# Refining a minibinder against a Bacteroidota polyketide cyclase family protein

The target is a Bacteroidota protein of the polyketide cyclase / dehydrase and lipid transport family, possibly a single domain of it. The binder has 82 residues and three helices.

Target sequence: MKPINNSAPVKAEKSIIINSDIDKVWQILTDIDNWSNWNSDISKSKINGEIRKAQTFDWKTGGTKLHSEIHTYNPKNKFGWTGKVLGVYAIHNWNLTETENGTTVLVAESMEGFLAKLFRKSFQKTLENGMTNWLELMKKECEK

Starting binder: MTIWERLSEEEKERFRRVMDRLIKKHPRLGRVWRDKMRAMAEDMDPDAREPFLELLEIVEEIVDKYEDEGGEDDEAAEEFLQ

Co-folded model of the target and the binder:
Amino acid sequence: MKPINNSAPVKAEKSIIINSDIDKVWQILTDIDNWSNWNSDISKSKINGEIRKAQTFDWKTGGTKLHSEIHTYNPKNKFGWTGKVLGVYAIHNWNLTETENGTTVLVAESMEGFLAKLFRKSFQKTLENGMTNWLELMKKECEK
Amino acid sequence: MTIWERLSEEEKERFRRVMDRLIKKHPRLGRVWRDKMRAMAEDMDPDAREPFLELLEIVEEIVDKYEDEGGEDDEAAEEFLQ
């Protein structure tokens, strides 16, 4: 799995426990075309073919269009992608672990490049808030 | 929530200083970057667009300031294009 850049000016890691089995959590996480139906921060999302390593998807989050490429697709375990916009390079990684009462979801992201250095404080705050929101919305969707 | 919201006045001023230095040295790449920002702004939702337009306005002013100057590409300028 491609690791996040631990030397990046902007990076974060957060986790949540979802009271749902790992199969359902994995389905909700990786059904990219359906993200916009349960994540209010995502207004559009479309995978450009069959889900696999090296497949791309296009999406709109926080009002900004993004093009991303999947670097890891390991069913029920690891899912990750990269993206680049206006000189910001991001690595976004998900790890799922089965527990006695559900699923632990770990998300990690790093952002590097010129604007990430320049806007470090604001990008860091936005990243942390965005991760929290993504995890809470995923938990809500999975536990319906 | 957009990454463009909540940029501080300090961050915007730092952006202005850095962009002035880079575009003065590389006016052609400044124009390319401006054009990319214009295209991005057209596809943004209104509340993401507003703070982003503040940054675009800064770049527009600086590009206009150095409009007739030539320059050469280098690694730093090419990193913007990637």

Every structure and outcome described here is computed, and none is measured.

The site centers on a helical stretch of the target that presents the hydrophobic side chains F114, L115, L118, F119 and F123. The binder meets them mainly with its first helix and the loop before it. Nearby, target V85 and L86 meet the binder's second helix, while target K60 to K65 offer polar groups and exposed backbone. Each round mutates the working design, meaning the best binder so far, and is compared with it.

## Round 1: S8T

Mutation S8T leaves predicted affinity about level. Binder position 8 lies in the loop before helix 1, and neither serine nor threonine makes steady contact with the target. Threonine keeps the hydroxyl and adds only a methyl group. A hydrogen bond appears elsewhere, from binder Q82 to target K84, without evident benefit. The starting binder remains the working design.

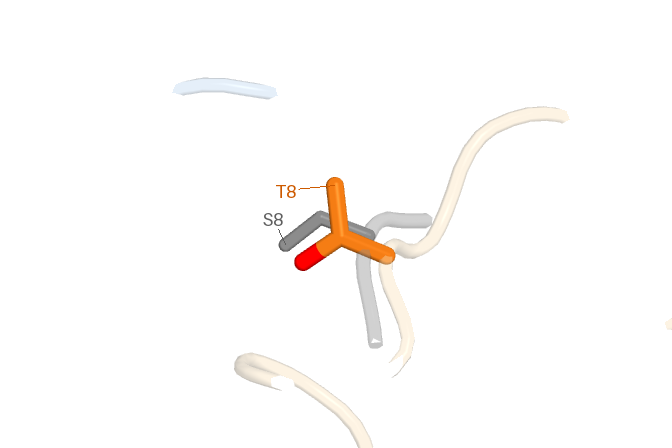
S8T, with no target residue near enough to draw; close-ups show old side chains in gray, new ones in orange and target residues in blue. Here and below, any dashes link polar atoms that lie close in one sampled model; only those that persist from model to model count as bonds in the text.

## Round 2: R6E+M37K+D45N

After R6E+M37K+D45N, the binder is predicted to hold the target far more loosely than the working design does. Loop position 6 has no steady contact before or after. M37, in helix 2, rests against target L86, whereas lysine does not. Loop residue D45 forms a salt bridge with target K60 and a backbone hydrogen bond with target G63, but N45 only grazes target E112.

The binder shifts, and its I3, L22 and W33 also lose contacts. Placing a charge beside a leucine and neutralizing a salt bridge are both plausible causes, though this round cannot separate them. The mutations are discarded.

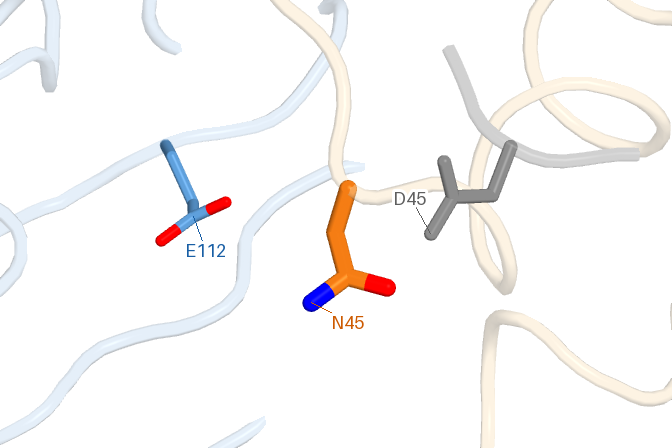
D45N near target E112, with the old binder laid onto the new pose.

## Round 3: E67A

Introducing E67A is expected to leave binding intact. This position in the binder's third helix does not engage the target as either residue, and alanine suits a helix well. The lost charge appears to matter little, and the working design is unchanged.

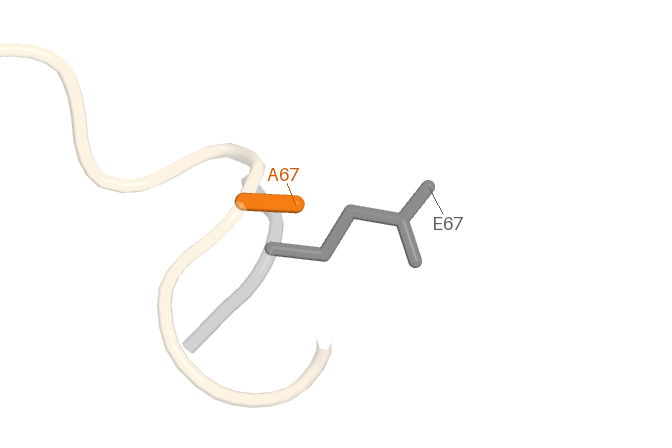
E67A, with no target residue close enough to be drawn.

## Round 4: R14Y+L22I+W33M

The R14Y+L22I+W33M variant is predicted to bind much less strongly than the working design. In the binder's first helix, R14 lies against target L118 and hydrogen bonds to its backbone, while L22 touches target F114. W33, in helix 2, spans target L86 and L115.

The variant has no reliable docked structure, so its new contacts are unknown. Methionine may be too slim to replace the broad tryptophan ring, and tyrosine may fail to reproduce arginine's hydrogen bond. None of the mutations is kept.

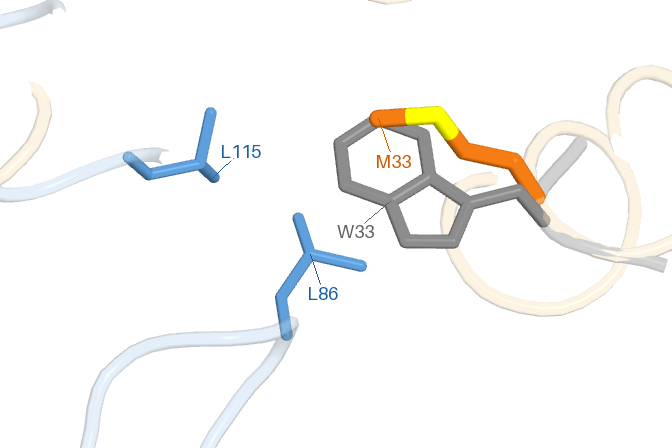
W33M with target L86 and L115.

## Round 5: R14H+F15Y+A48L

With R14H+F15Y+A48L, predicted affinity falls sharply. Binder F15, in helix 1, sits among target L115, L118 and F119, and tyrosine would bring a hydroxyl into these nonpolar surroundings. Histidine is shorter than R14, and leucine needs more room than A48, which lies in helix 3 against target G63. Any of these could interfere, but the model cannot place the variant with confidence. It is set aside.

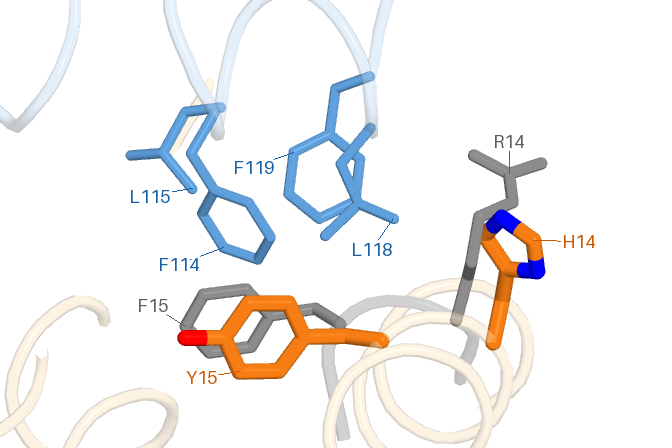
F15Y and R14H with target F114, L115, L118 and F119.

## Round 6: E11D

After E11D, the modelled binder holds on about as tightly as the working design. E11, early in helix 1, leans on target F119 and hydrogen bonds to target S122. Aspartate preserves both interactions despite being one carbon shorter. The working design retains E11.

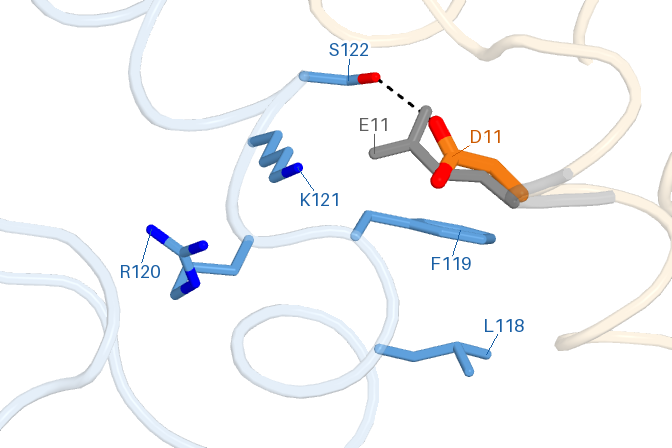
E11D beside target L118 to S122.

## Round 7: E11R+V18T+L22A

Introducing E11R+V18T+L22A lowers predicted binding. All three mutations lie in the binder's first helix. R11 gives up the hydrogen bond to target S122 and only brushes L118 and F119. T18 still touches target F114, but replaces a valine methyl with a hydroxyl, and A22 no longer holds contact with that ring. Binder R14 also loses its bond to the L118 backbone. The cost may be cumulative, and the variant is dropped.

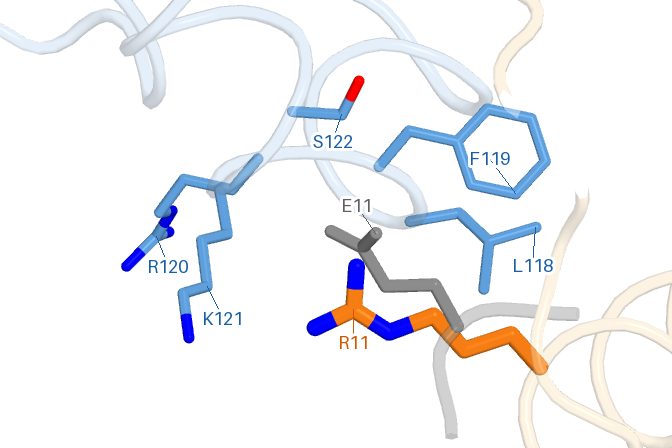
E11R beside target L118 to S122.

## Round 8: E11G

The E11G variant is predicted to bind about as strongly as the working design. Glycine loses the hydrogen bond to target S122 and hardly meets F119, while binder L22 slips off target F114. These contacts therefore seem dispensable here, which suggests that their loss alone does not explain round 7. The mutation is not adopted.

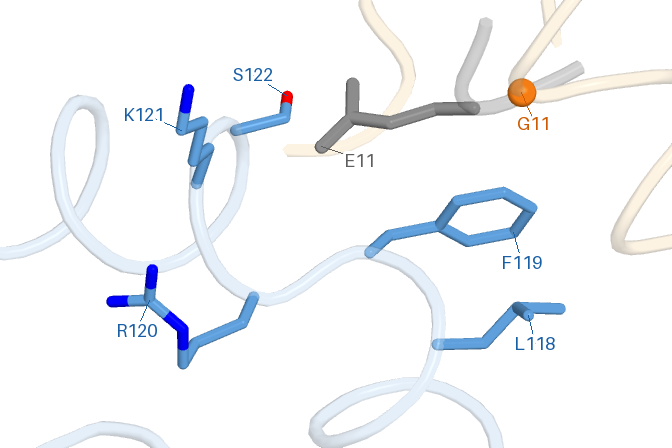
E11G beside target L118 to S122.

## Round 9: T2N

Mutation T2N raises predicted affinity. In the binder's opening loop, T2 rests on target G62 and hydrogen bonds to its backbone. N2 makes only glancing contact with target G62 and T126, and the salt bridge between binder D43 and target K65 disappears. These changes do not explain the gain. The T2N variant becomes the working design.

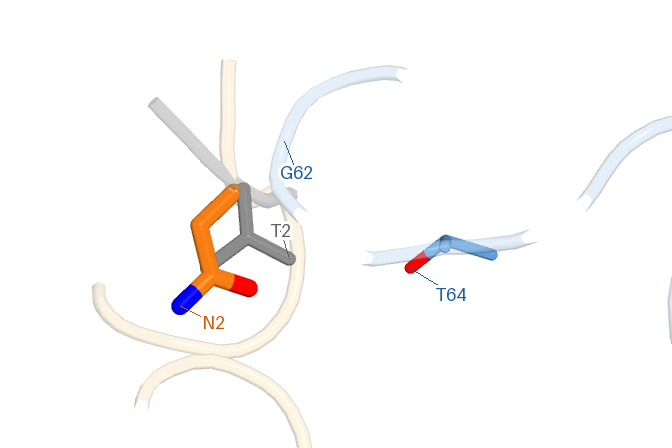
T2N near target G62 and T64.

## Round 10: F15I

After F15I, the binder's predicted hold is far looser than that of the working design. Isoleucine still meets target L118 and F119 but no longer reaches L115. The hydrogen bonds that binder R6 and E11 make to target S122 in the working design are also lost.

This single mutation shows directly that position 15 matters. A short, branched side chain probably cannot fill the space occupied by the flat phenyl ring, even though it is hydrophobic. F15 stays.

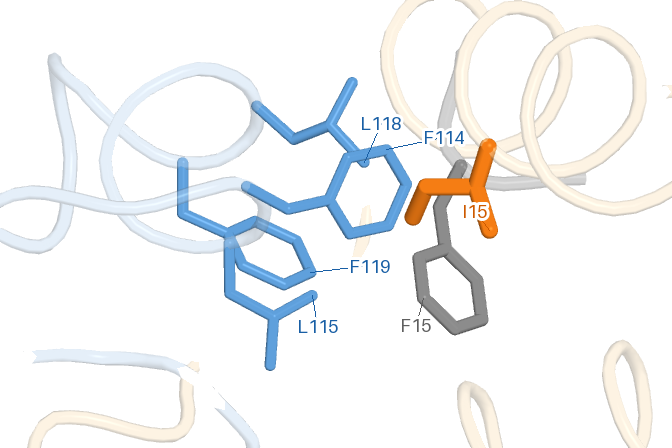
F15I among target F114, L115, L118 and F119.

## Round 11: R14Y+F15L+F80M

Introducing R14Y+F15L+F80M is expected to reduce binding greatly. Y14 stays against target L118 but loses the hydrogen bond to its backbone. L15, like isoleucine, misses target L115. In helix 3, F80 rests on target F114, whereas M80 only skims F114 and G87.

A new contact between binder M44 and target T64 does not compensate. The result agrees with a need for phenylalanine at position 15, although the other mutations may contribute. The variant is discarded.

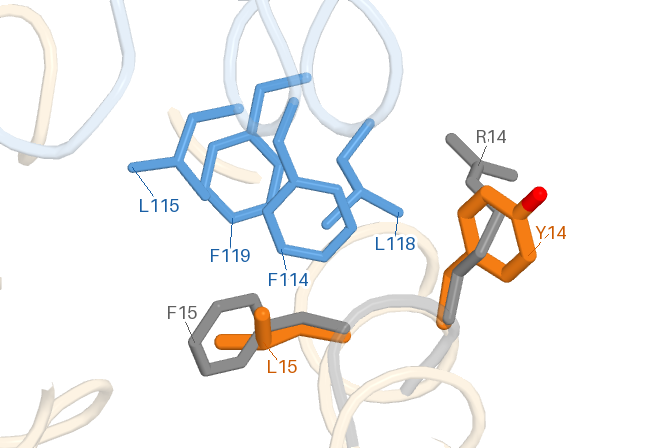
F15L and R14Y with target F114, L115, L118 and F119.

## Round 12: V18A

The V18A variant matches the working design in predicted binding strength. Alanine keeps this helix 1 position against target F114 and also touches L118. Binder R14 stops resting on L118 and binder L22 leaves F114, while binder D43 regains its salt bridge with target K65. The interface seems able to adjust to a smaller nonpolar residue here. The working design keeps V18.

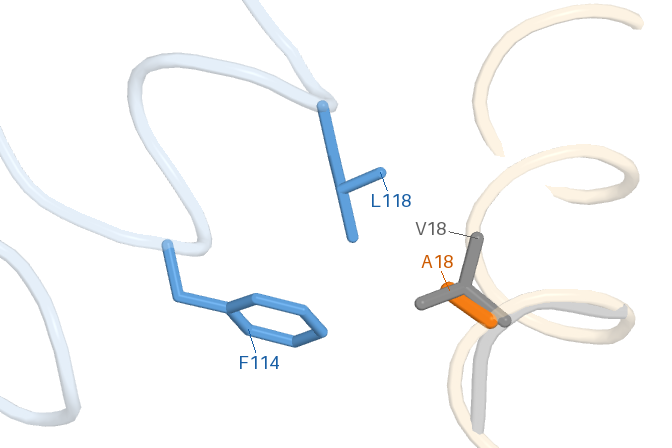
V18A with target F114 and L118.

## Round 13: R14E+F15H+M19F

With R14E+F15H+M19F, predicted affinity drops steeply. Glutamate cannot normally donate a hydrogen bond to the target L118 backbone as arginine does. Histidine puts a smaller, polar ring at position 15, and phenylalanine replaces the flexible M19 of helix 1 beside target F114. No dependable complex emerges, so these explanations remain inferences from chemistry. The mutations are not kept.

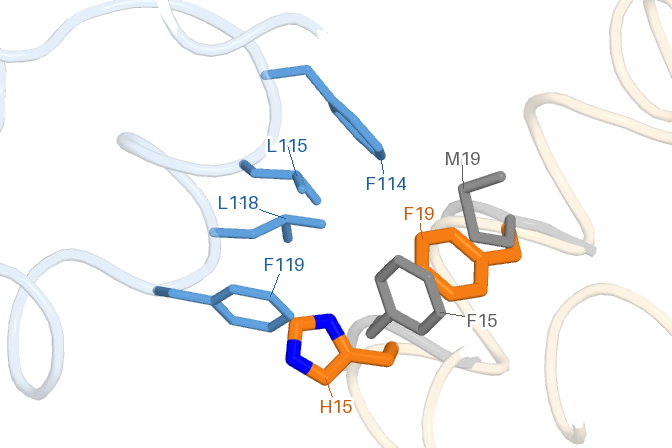
F15H and M19F with target F114, L115, L118 and F119, the variant laid onto the earlier design's pose.

## Round 14: F15W

After F15W, the binder is predicted to grip more loosely than the working design, though the loss is smaller than with F15I. Tryptophan retains the contacts with target L115, L118 and F119, but binder W4 loses its own contact with L115. The larger ring may crowd its neighbors. With the earlier substitutions, this suggests a space suited to the size, shape and nonpolar character of phenylalanine, which is retained.

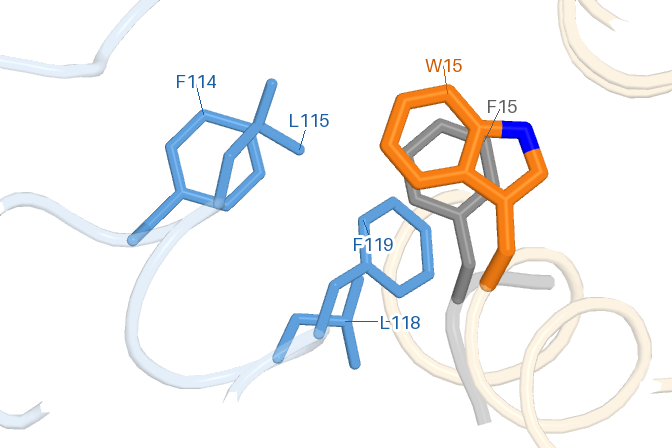
F15W among target F114, L115, L118 and F119.

## Round 15: M1Q

Introducing M1Q raises predicted binding. In the working design, the binder's first residue touches only target T126. Glutamine also lies against target N129 and G130 and makes a backbone hydrogen bond to target D41.

A polar amide plausibly suits this polar edge of the site. The effect on the D41 bond is probably indirect, since M1 makes it too in the starting binder. M1Q joins T2N in the working design.

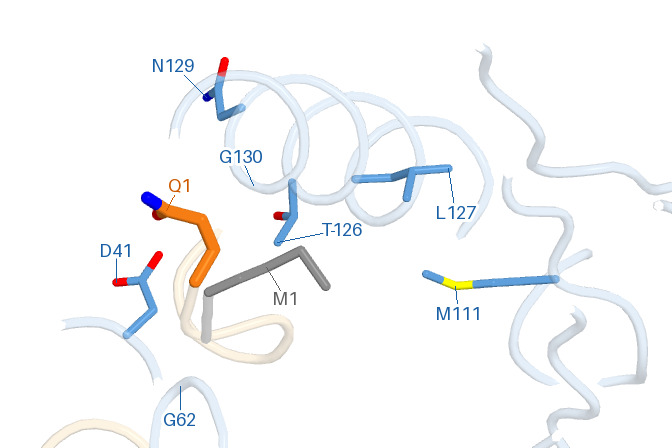
M1Q with target D41, G62, M111, T126, L127, N129 and G130.

## Round 16: I3L+R6N+F80E

The I3L+R6N+F80E variant is predicted to bind more strongly than the working design. In the opening loop, L3 keeps isoleucine's contacts with target F123 and T126 but releases M111, and N6 preserves the backbone hydrogen bond to target S122. E80 gives up phenylalanine's contact with target F114.

Binder W4 newly rests against target F123, so the loop may be better seated. No individual mutation can be credited, and all three are carried forward.

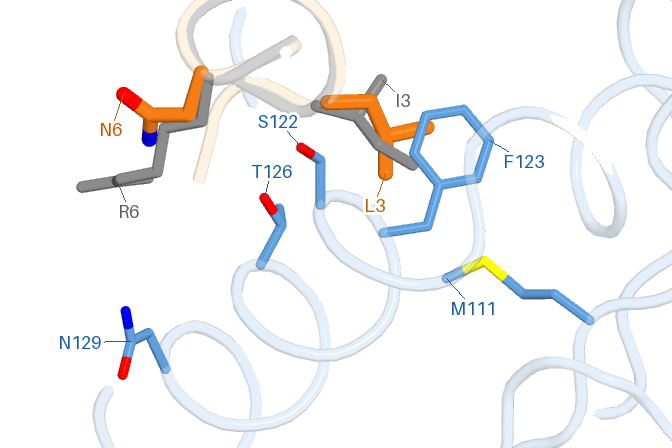
I3L and R6N with target M111, S122, F123, T126 and N129.

## The resulting design

The best design overall carries M1Q+T2N+I3L+R6N+F80E. It is predicted to bind far better than the starting binder, and its interface is modelled with confidence.

Final binder: QNLWENLSEEEKERFRRVMDRLIKKHPRLGRVWRDKMRAMAEDMDPDAREPFLELLEIVEEIVDKYEDEGGEDDEAAEEELQ

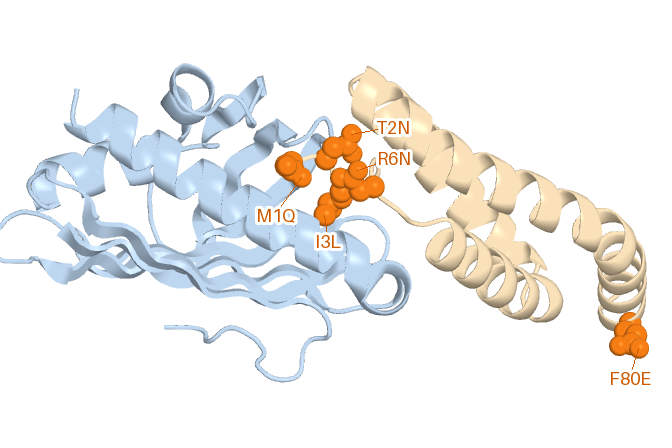
The final complex, with the target in pale blue, the binder in pale orange and side chains that differ from the start as orange spheres.

## What this target asks of a binder

The predictions favor close hydrophobic packing on the target's helical patch. The clearest preference is for phenylalanine at binder position 15, against target L115, L118 and F119. Smaller aliphatic residues, polar rings and the larger tryptophan are best avoided there. Around it, binder L3, W4 and L7 cover target F123, while V18, M19 and L22 cover F114. Binder W33, M37, M40 and F52 extend the nonpolar surface over target L86.

At the margins, the predictions favor glutamine at binder position 1 and asparagine at position 2. It is prudent to keep binder R14 for the target L118 backbone and D45 for target K60, and to avoid shrinking W33 or placing a charge at position 37, although these positions are tested only in combinations. Binder positions 8, 11 and 67 tolerate the single mutations tried, position 18 accepts alanine, and the best design does without an aromatic ring at position 80.